The target is a DUF3791 domain-containing protein from Lentisphaerota: MEKKTESEEKLLFTSFCIEEYKAQHGLTGEDVVKLFEKYGVTDYLMAGFDVLHTLGRKMILADIDKFIETRRRKK

The starting antibody Fv, with heavy (H:) and light (L:) chains each numbered sequentially: VH: QVQLKESGPGLVQPSQTLSLTCTVSGFSLTESDVNWVRQATGRGLEWMGGVQYDGSTDYNSALKSRLTITRDTSKSQVFLKMHSLQSEDTATYYCARNDTSFWLLQNTLDAWGQGTTVTVSS VL: DIQMTQSPASLSASLGETVTIECRASEDIDDLLAWYQQKPGKSPQLLIYNTFLHGTGVPSRFSGSGSGTQYSLKINSLQSEDVASYFCQHSYTDVLTFGGGTKLELK

The predicted pose of the binder on its target:
């Protein structure tokens, strides 16, 4: 049985965040993916995996909301 | 289930005051904004004003001098009072909710009442 | 105030066609744009917000796009229940402004 790679663990974490964010805000999965791509959330989650995956559900979803909000205001 | 329902007189004479009530259910007025929007027959939508979750109000500058929006949170009601009606005020009047729980929905109208038609006869 | 200019004012199309409705803001609204659908004799309903996010229960054949001052609503595979008026609205400030509307009819 082959161990999961770090890349596989990061993808699973990102998928978890998409599903939880989708459920929290009543969005479709496709809309969440577009939103995350637009504001660079996927890259943020993968780059910060070591710390972010240790957060509770409420904390990570609130962190994602704040991350997007901050990028929007850079106009 | 979120619902909004407008009520008030259907026929008003010129120069009189319009009083409308929006009765809401399925959400608290302390957790959402409620706005009034009107539409003359076959025309576009005109935002009139609204009351925010914290009780503060905003008005369309063109209507502000004769328009007052208030609420009673314990009765789940929002009120519109507009003075000095003229024929151009003939329209369907809607109340609509802005859900404040998701920041990307800010200043959008995610739930609407069925509307009430007001005719100002000359 | 931010003015919203919508085109076309009316549109006729056949079932199964793809149609596009345009909306232009008088200044950059940072993708904070919503679309509403109003079927004949009914109240408006939220269709799209934040340029591309779908309102509850909105079919995927509706899609929104744009940035800055220029935005579009696209309806793929037009169906009879899509006969309606469509309005854009910026959500960028607390003073809400709507486009003039587009009346969509079947040929």
């Amino acid at each position: 049985m082959e161990k999961k790679t770090e890349s596989e663990e990061k993808l699973l974490f990102t998928s978890f965040c998409i599903e939880e964010y989708k459920a929290q805000h009543g969005l479709t999965g496709e809309d969440v993916v577009k939103l995350f791509e637009k504001y660079g959330v996927t890259d943020y989650l993968m780059a910060g995996f070591d710390v972010l995956h240790t957060l509770g559900r409420k904390m990570i979803l609130a962190d994602i909301d704040k991350f997007i909000e901050t990028r929007r205001r850079k106009k | 289930q979120v619902q909004l329902k407008e009520s008030g007189p259907g026929l008003v004479q010129p120069s009189q005051t319009l009083s409308l009530t929006c009765t809401v259910s399925g959400f608290s007025l302390t957790e959402s904004d409620v706005n009034w929007v009107r539409q003359a027959t076959g025309r576009g939508l005109e935002w009139m004003g609204g009351v925010q979750y914290d009780g503060s109000t905003d008005y369309n500058s063109a209507l502000k001098s004769r328009l007052t929006i208030t609420r009673d949170t314990s009765k789940s009601q929002v009120f519109l009072k507009m003075h000095s009606l003229q024929s151009e005020d003939t329209a369907t009047y809607y109340c609509a909710r802005n859900d404040t729980s998701f920041w990307l929905l800010q200043n959008t109208l995610d739930a609407w009442g069925q509307g009430t038609t007001v005719t100002v006869s000359s | 105030d931010i003015q919203m200019t919508q085109s076309p004012a009316s549109l006729s199309a056949s079932l199964g066609e793809t149609v596009t409705i345009e909306c232009r803001a008088s200044e950059d609204i940072d993708d904070l744009l919503a679309w509403y659908q109003q079927k004949p004799g009914k109240s408006p309903q939220l269709l799209i917000y934040n340029t591309f996010l779908h309102g509850t229960g909105v079919p995927s054949r509706f899609s929104g796009s744009g940035s800055g001052t220029q935005y579009s609503l696209k309806i793929n595979s037009l169906q009879s229940e899509d006969v309606a008026s469509y309005f854009c609205q910026h959500s960028y400030t607390d003073v809400l402004t709507f486009g003039g509307g587009t009346k969509l009819e079947l040929k």

All structures and binding outcomes here come from computation, not measurement.

The effect of swapping D to Q at position L:31 and H to Q at position L:54 is predicted to be strongly negative. In the parent sequence, L:D31 in CDR-L1 forms a salt bridge with target K38, while L:H54 in CDR-L2 hydrogen-bonds to target D31. The candidate has no reliable pose. Glutamine lacks the charge for that bridge, but either swap could be responsible.

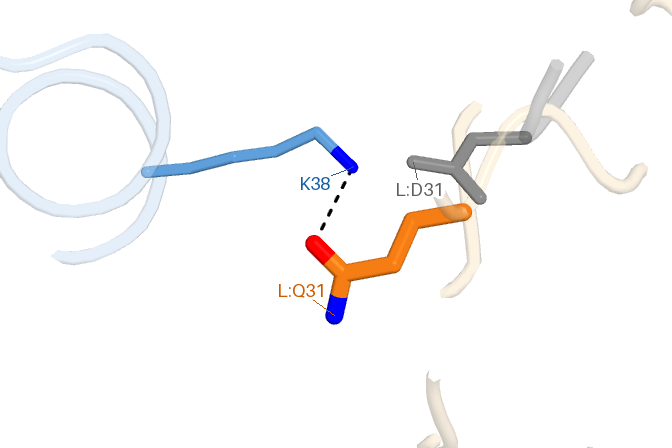
D to Q at position L:31 near target K38, with the old side chain gray, the new one orange and target residues blue. Only one of the repeated predictions is pictured each time, with dashes for its possible hydrogen bonds; the text goes by what most predictions agree on, which may be fewer bonds.

With D to Q at position L:30 and F to Y at position L:52, predicted binding worsens. L:D30 hydrogen-bonds to target R72 through its backbone, and L:F52 rests against target K34, L35 and K38. The candidate's placement is uncertain, so a cost from the lost charge or the added hydroxyl is only a guess.

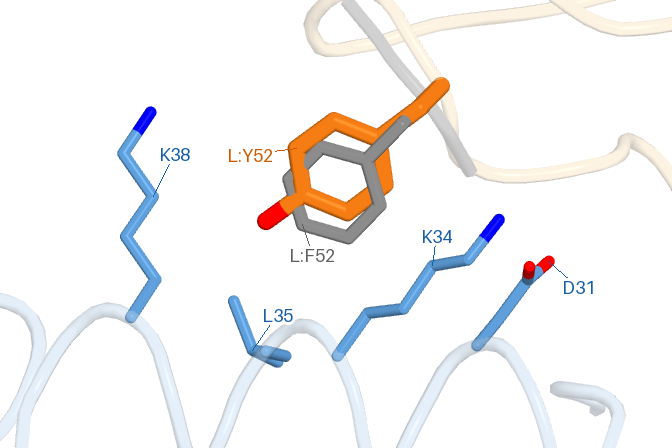
F to Y at position L:52, with target D31, K34, L35 and K38.

The binder bearing W to V at position H:103 is expected to stick better than the parent sequence. In CDR-H3, the tryptophan lies across target D65, I68, E69 and R72, whereas valine keeps only E69, and the L:D30 bond to target R72 also goes. Lost contacts don't explain a gain, though a bulky ring may suit this charged patch poorly. H:V103 is carried forward.

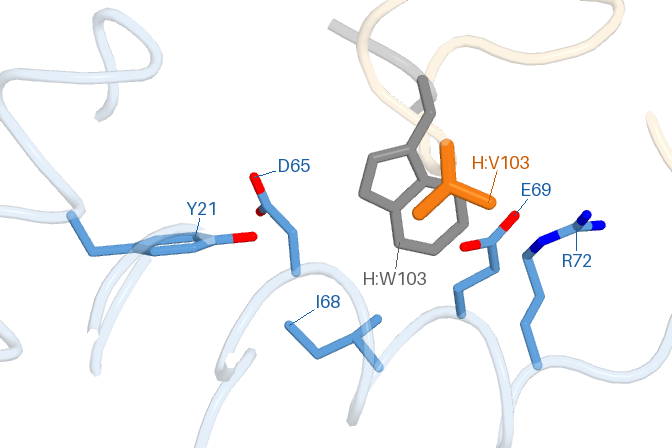
W to V at position H:103, with target Y21, D65, I68, E69 and R72.

Swapping Y to R at position L:49 and Y to D at position L:92 probably leaves the binder holding on about as tightly. Framework position L:49 goes from grazing target L27 to grazing H25, and L:92 in CDR-L3 loses its faint contact with target R73 and K74. The binder shifts, bringing H:F102 onto target D65 and I68 but taking L:F52 off target K38. These changes may cancel, and the parent sequence stays.

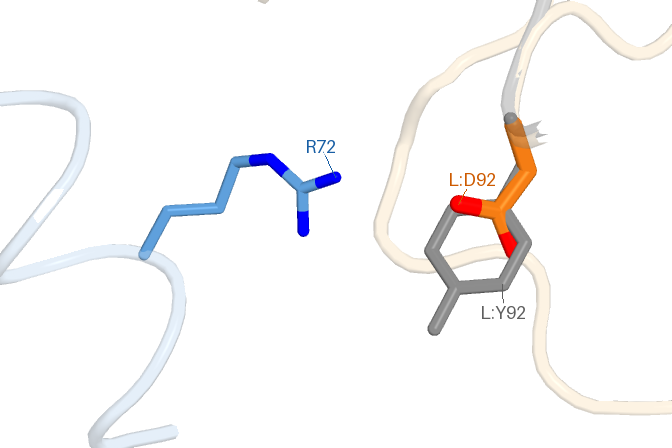
Y to D at position L:92 near target R72, with the old binder overlaid on the new pose.

The computed effect of D to V at position L:30 and D to Q at position L:31 is sharply negative. L:D30 only brushes target R73, but L:D31 makes the salt bridge to target K38. No dependable pose emerges. Removing neighboring acids opposite a basic surface plausibly weakens the attraction.

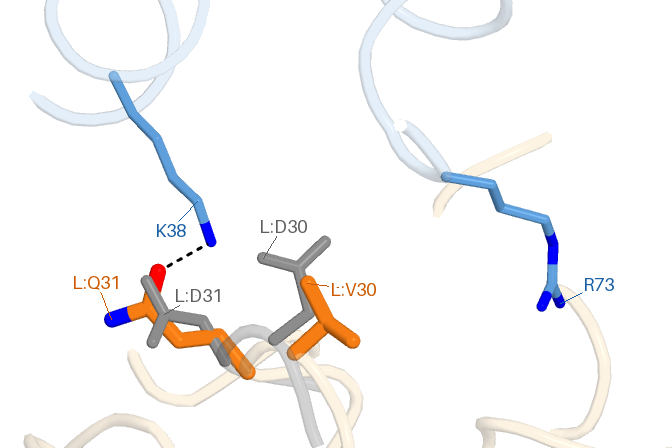
D to V at position L:30 and D to Q at position L:31, with target K38 and R73.

With N to Y at position H:107, modelled binding holds. The asparagine in CDR-H3 has no stable target contact and the tyrosine just reaches target R73, apparently too lightly to matter. The swap is not kept.

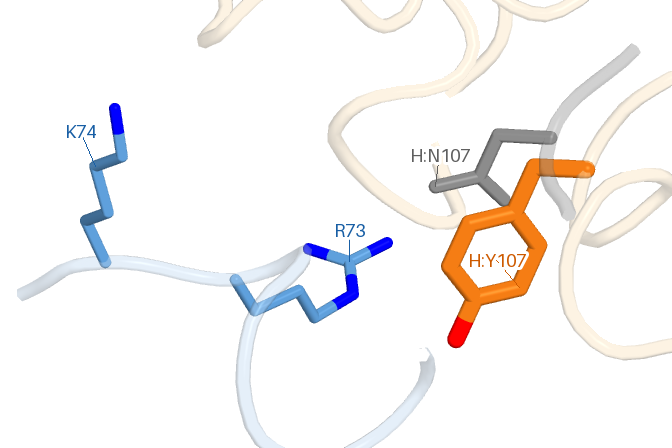
N to Y at position H:107, with target R73 and K74.

The binder bearing L to V at position H:104 and N to W at position L:50 is predicted to stick less well than the parent sequence. H:L104 packs against target L35 and R72, while valine merely skims Y21, H25 and L35. L:N50 in CDR-L2 hardly meets target L35 and Y39, whereas tryptophan presses on both, adds I68 and R72, and hydrogen-bonds to Y39. The added contact does not pay off, and the two swaps cannot be separated.

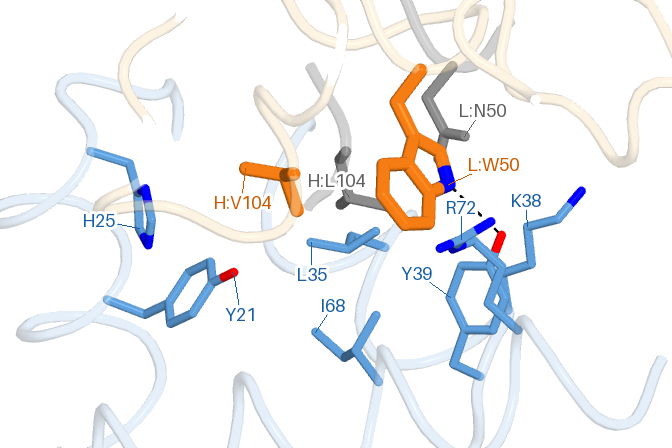
N to W at position L:50 and L to V at position H:104, with target L35, Y39, I68 and R72.

Swapping V to E at position H:103 is expected to leave binding just as tight. Valine touches only target E69. Glutamate adds a salt bridge and a backbone hydrogen bond to target R72, but brings its negative charge close to E69. Attraction and repulsion may offset each other, and valine stays.

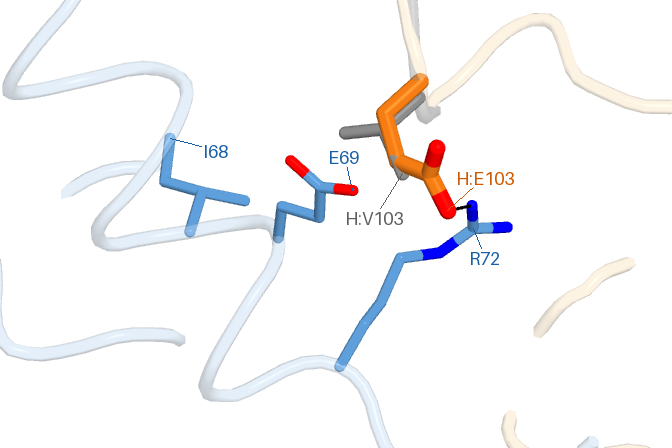
V to E at position H:103, with target I68, E69 and R72.

The predicted effect of N to I at position H:107 and F to V at position L:52 is heavily negative. H:N107 has no lasting contact, whereas L:F52 covers target K34, L35 and K38. The candidate cannot be placed with confidence. Valine may be too small to span that surface, though the isoleucine could also contribute.

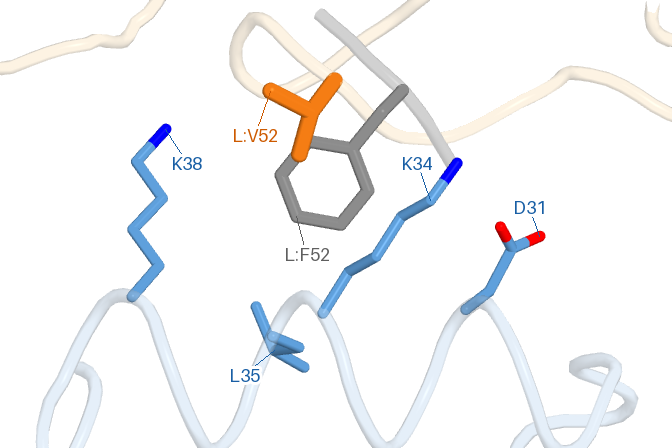
F to V at position L:52, with target D31, K34, L35 and K38.

With D to Q at position L:31 and N to F at position L:50, computed binding worsens. The salt bridge to target K38 becomes a hydrogen bond, while phenylalanine replaces a glancing contact with packing on target L35, K38, Y39 and R72. Both swaps echo earlier losing pairs, so the lost charge and the added ring are both suspects.

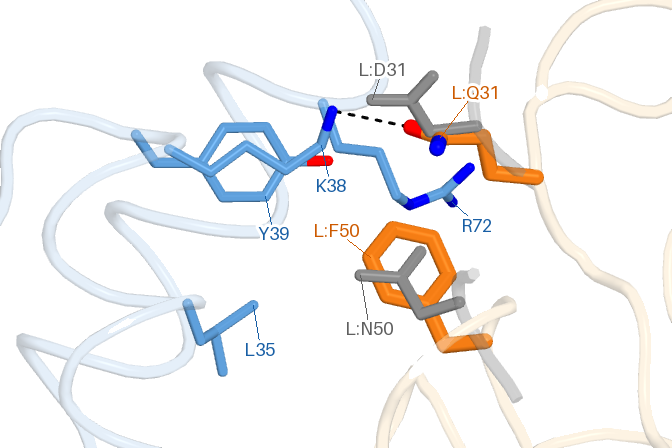
N to F at position L:50 and D to Q at position L:31, with target L35, K38, Y39 and R72.

The binder bearing F to Y at position H:102 and D to Q at position L:94 is modelled as sticking far worse than the parent sequence. Either ring in CDR-H3 lies against target H25, and neither residue at L:94 in CDR-L3 makes steady contact. The contacts leave this drop unexplained.

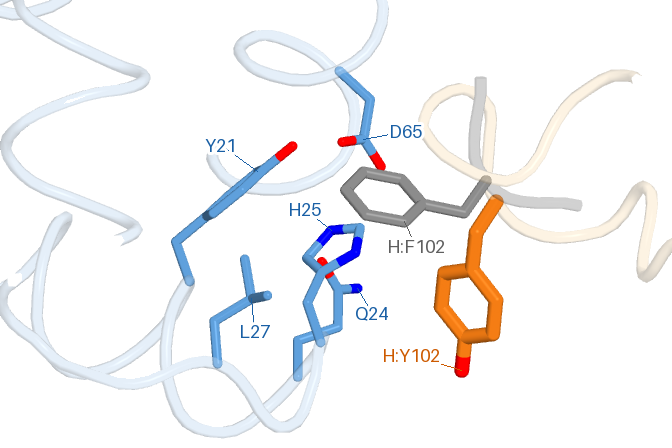
F to Y at position H:102, with target Y21, H25 and L27.

Swapping N to I at position H:107 and Y to F at position L:92 probably leaves the binder gripping much less tightly. H:107 stays out of contact, while L:92 goes from brushing target R73 and K74 to packing on K74. The pose moves, pulling H:V103 off target E69 and H:L104 off target L35. Perhaps the branched isoleucine reshapes CDR-H3.

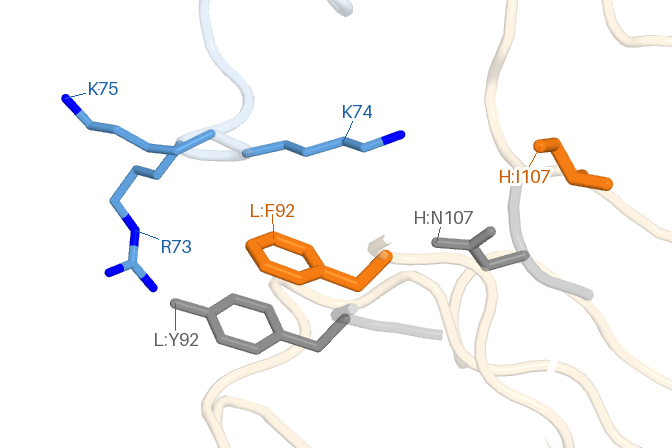
Y to F at position L:92 and N to I at position H:107, with target R73, K74 and K75.

The expected effect of D to T at position L:28 and T to L at position L:93 is neutral. Neither original residue engages the target, and the only new contact is L:T28 grazing target K75. These positions seem peripheral, and neither swap is kept.

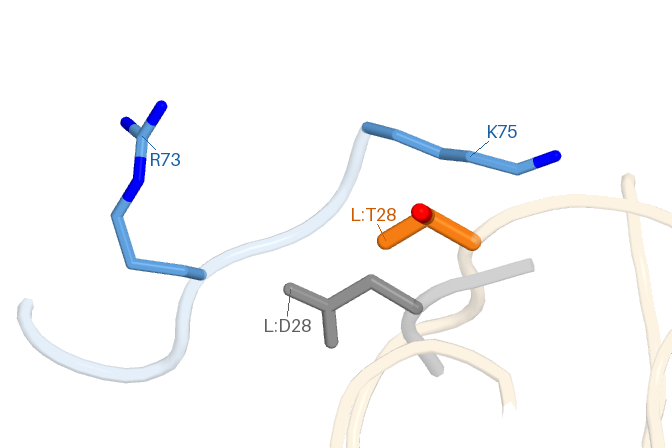
D to T at position L:28, with target R73 and K75.

With N to Y at position H:107 and G to K at position L:55, predicted binding improves. Tyrosine again just reaches target R73, and L:55 in CDR-L2 has no steady contact before or after. Elsewhere, H:Q106 gains a hydrogen bond to target R73, L:D28 a salt bridge to target K74, and L:D30 a bond to that lysine's backbone. Since the tyrosine alone was neutral, L:K55 seems to help indirectly, by itself or in combination. Both swaps join the parent sequence.

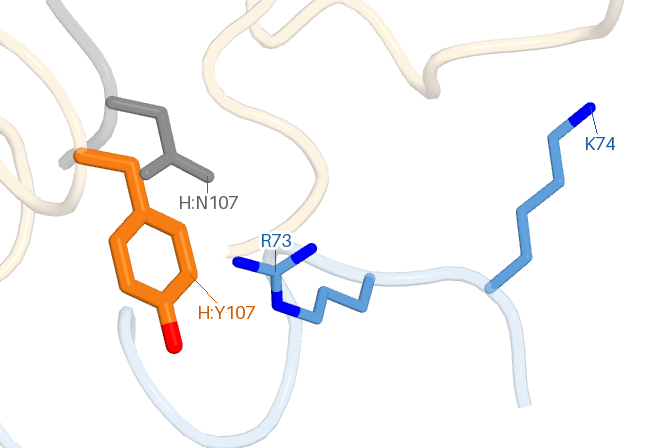
N to Y at position H:107, with target R73 and K74.

The binder bearing F to Q at position L:52 is predicted to stick much worse than the parent sequence. Glutamine gives up the packing on target K34, L35 and K38 and scarcely reaches target D31. The binder shifts, losing the H:Q106 and L:D28 links to the target's tail. This lone swap suggests the ring anchors the interface by covering the leucine and the greasy stems of the lysines.

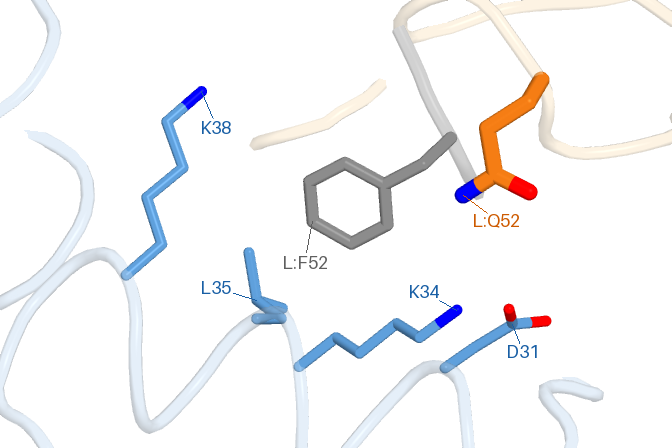
F to Q at position L:52, with target D31, K34, L35 and K38.

Swapping Y to F at position L:92 likely leaves binding equally tight. A backbone hydrogen bond to target R73 gives way to packing on it, and L:D28 and L:D30 release target K74. The hydroxyl looks dispensable, which casts further suspicion on H:I107 in the earlier pairing. Tyrosine stays.

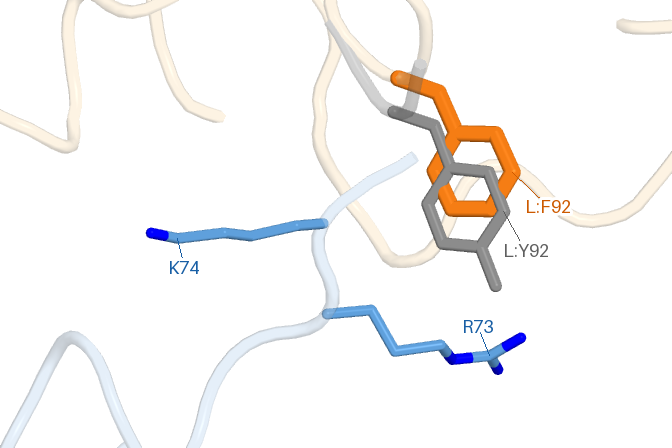
Y to F at position L:92, with target R73 and K74.

The modelled effect of L to F at position L:32 and L to F at position L:53 is strongly negative. The rings keep the leucines' partners: target R72 and R73 for L:32 in CDR-L1, and target L27 and D31 for L:53 in CDR-L2. The L:D28 and L:D30 links to target K74 vanish, but the previous candidate tolerated that. Crowding is possible, though the contacts don't show it.

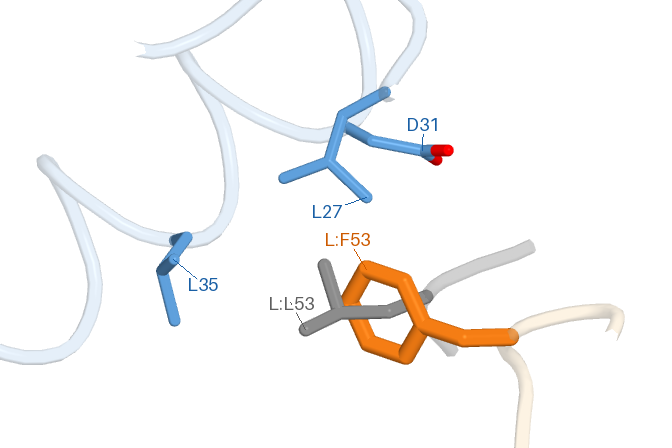
L to F at position L:53, with target L27, D31 and L35.

With L to V at position H:104 and Y to S at position H:107, computed binding improves. Valine keeps target L35 but lets go of R72, and serine trades a faint touch on target R73 for a hydrogen bond to K74. H:Q106 and L:L32 now pack on that lysine, replacing its links to L:D28 and L:D30, and L:N50 hydrogen-bonds to target Y39. Smaller side chains may let the tail settle closer, though neither swap is isolated. Both are kept.

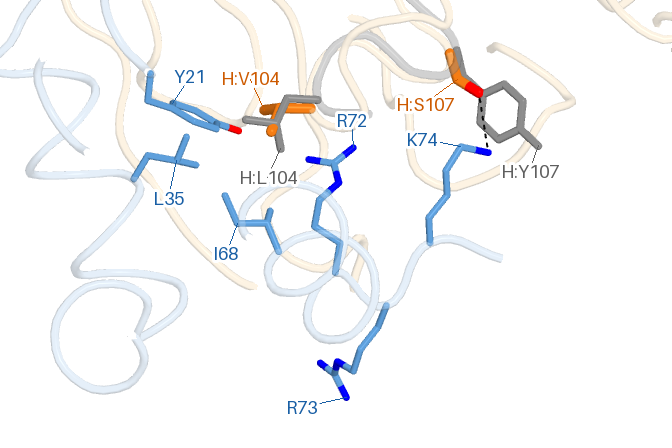
L to V at position H:104 and Y to S at position H:107, with target L35, R72, R73 and K74.

The best design overall carries H:V103, H:V104, H:S107 and L:K55, and is predicted to bind far better than the start, with a confidently modelled interface: VH: QVQLKESGPGLVQPSQTLSLTCTVSGFSLTESDVNWVRQATGRGLEWMGGVQYDGSTDYNSALKSRLTITRDTSKSQVFLKMHSLQSEDTATYYCARNDTSFVVLQSTLDAWGQGTTVTVSS VL: DIQMTQSPASLSASLGETVTIECRASEDIDDLLAWYQQKPGKSPQLLIYNTFLHKTGVPSRFSGSGSGTQYSLKINSLQSEDVASYFCQHSYTDVLTFGGGTKLELK

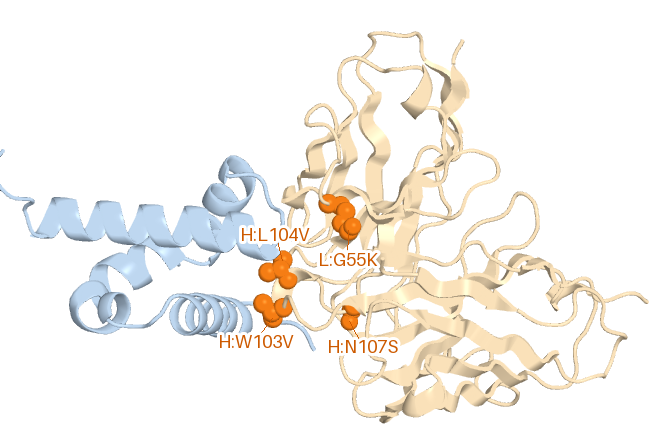
The final complex, with the target pale blue, the binder pale orange and changed side chains as orange spheres.

The predictions favor a hydrophobic core on the target's helices: phenylalanine at L:52 over K34, L35 and K38, phenylalanine at H:102 against Y21, H25 and L27, and aliphatic residues at L:53 and H:104 near L35. At H:103, valine or glutamate is preferred to tryptophan.

Around that core, they favor polar partners: L:D31 for target K38, L:H54 for target D31, and L:N50 for target Y39 and R72. The target's basic tail is met by acids at L:30 and L:94, a small hydrogen-bonding serine at H:107, and packing from L:L32, H:Q106 and L:Y92.

The clearest thing to avoid is losing the phenylalanine at L:52. On evidence from paired swaps only, the predictions also disfavor neutralizing L:30 or L:31, isoleucine at H:107, tyrosine at H:102, and rings at L:32, L:50 or L:53.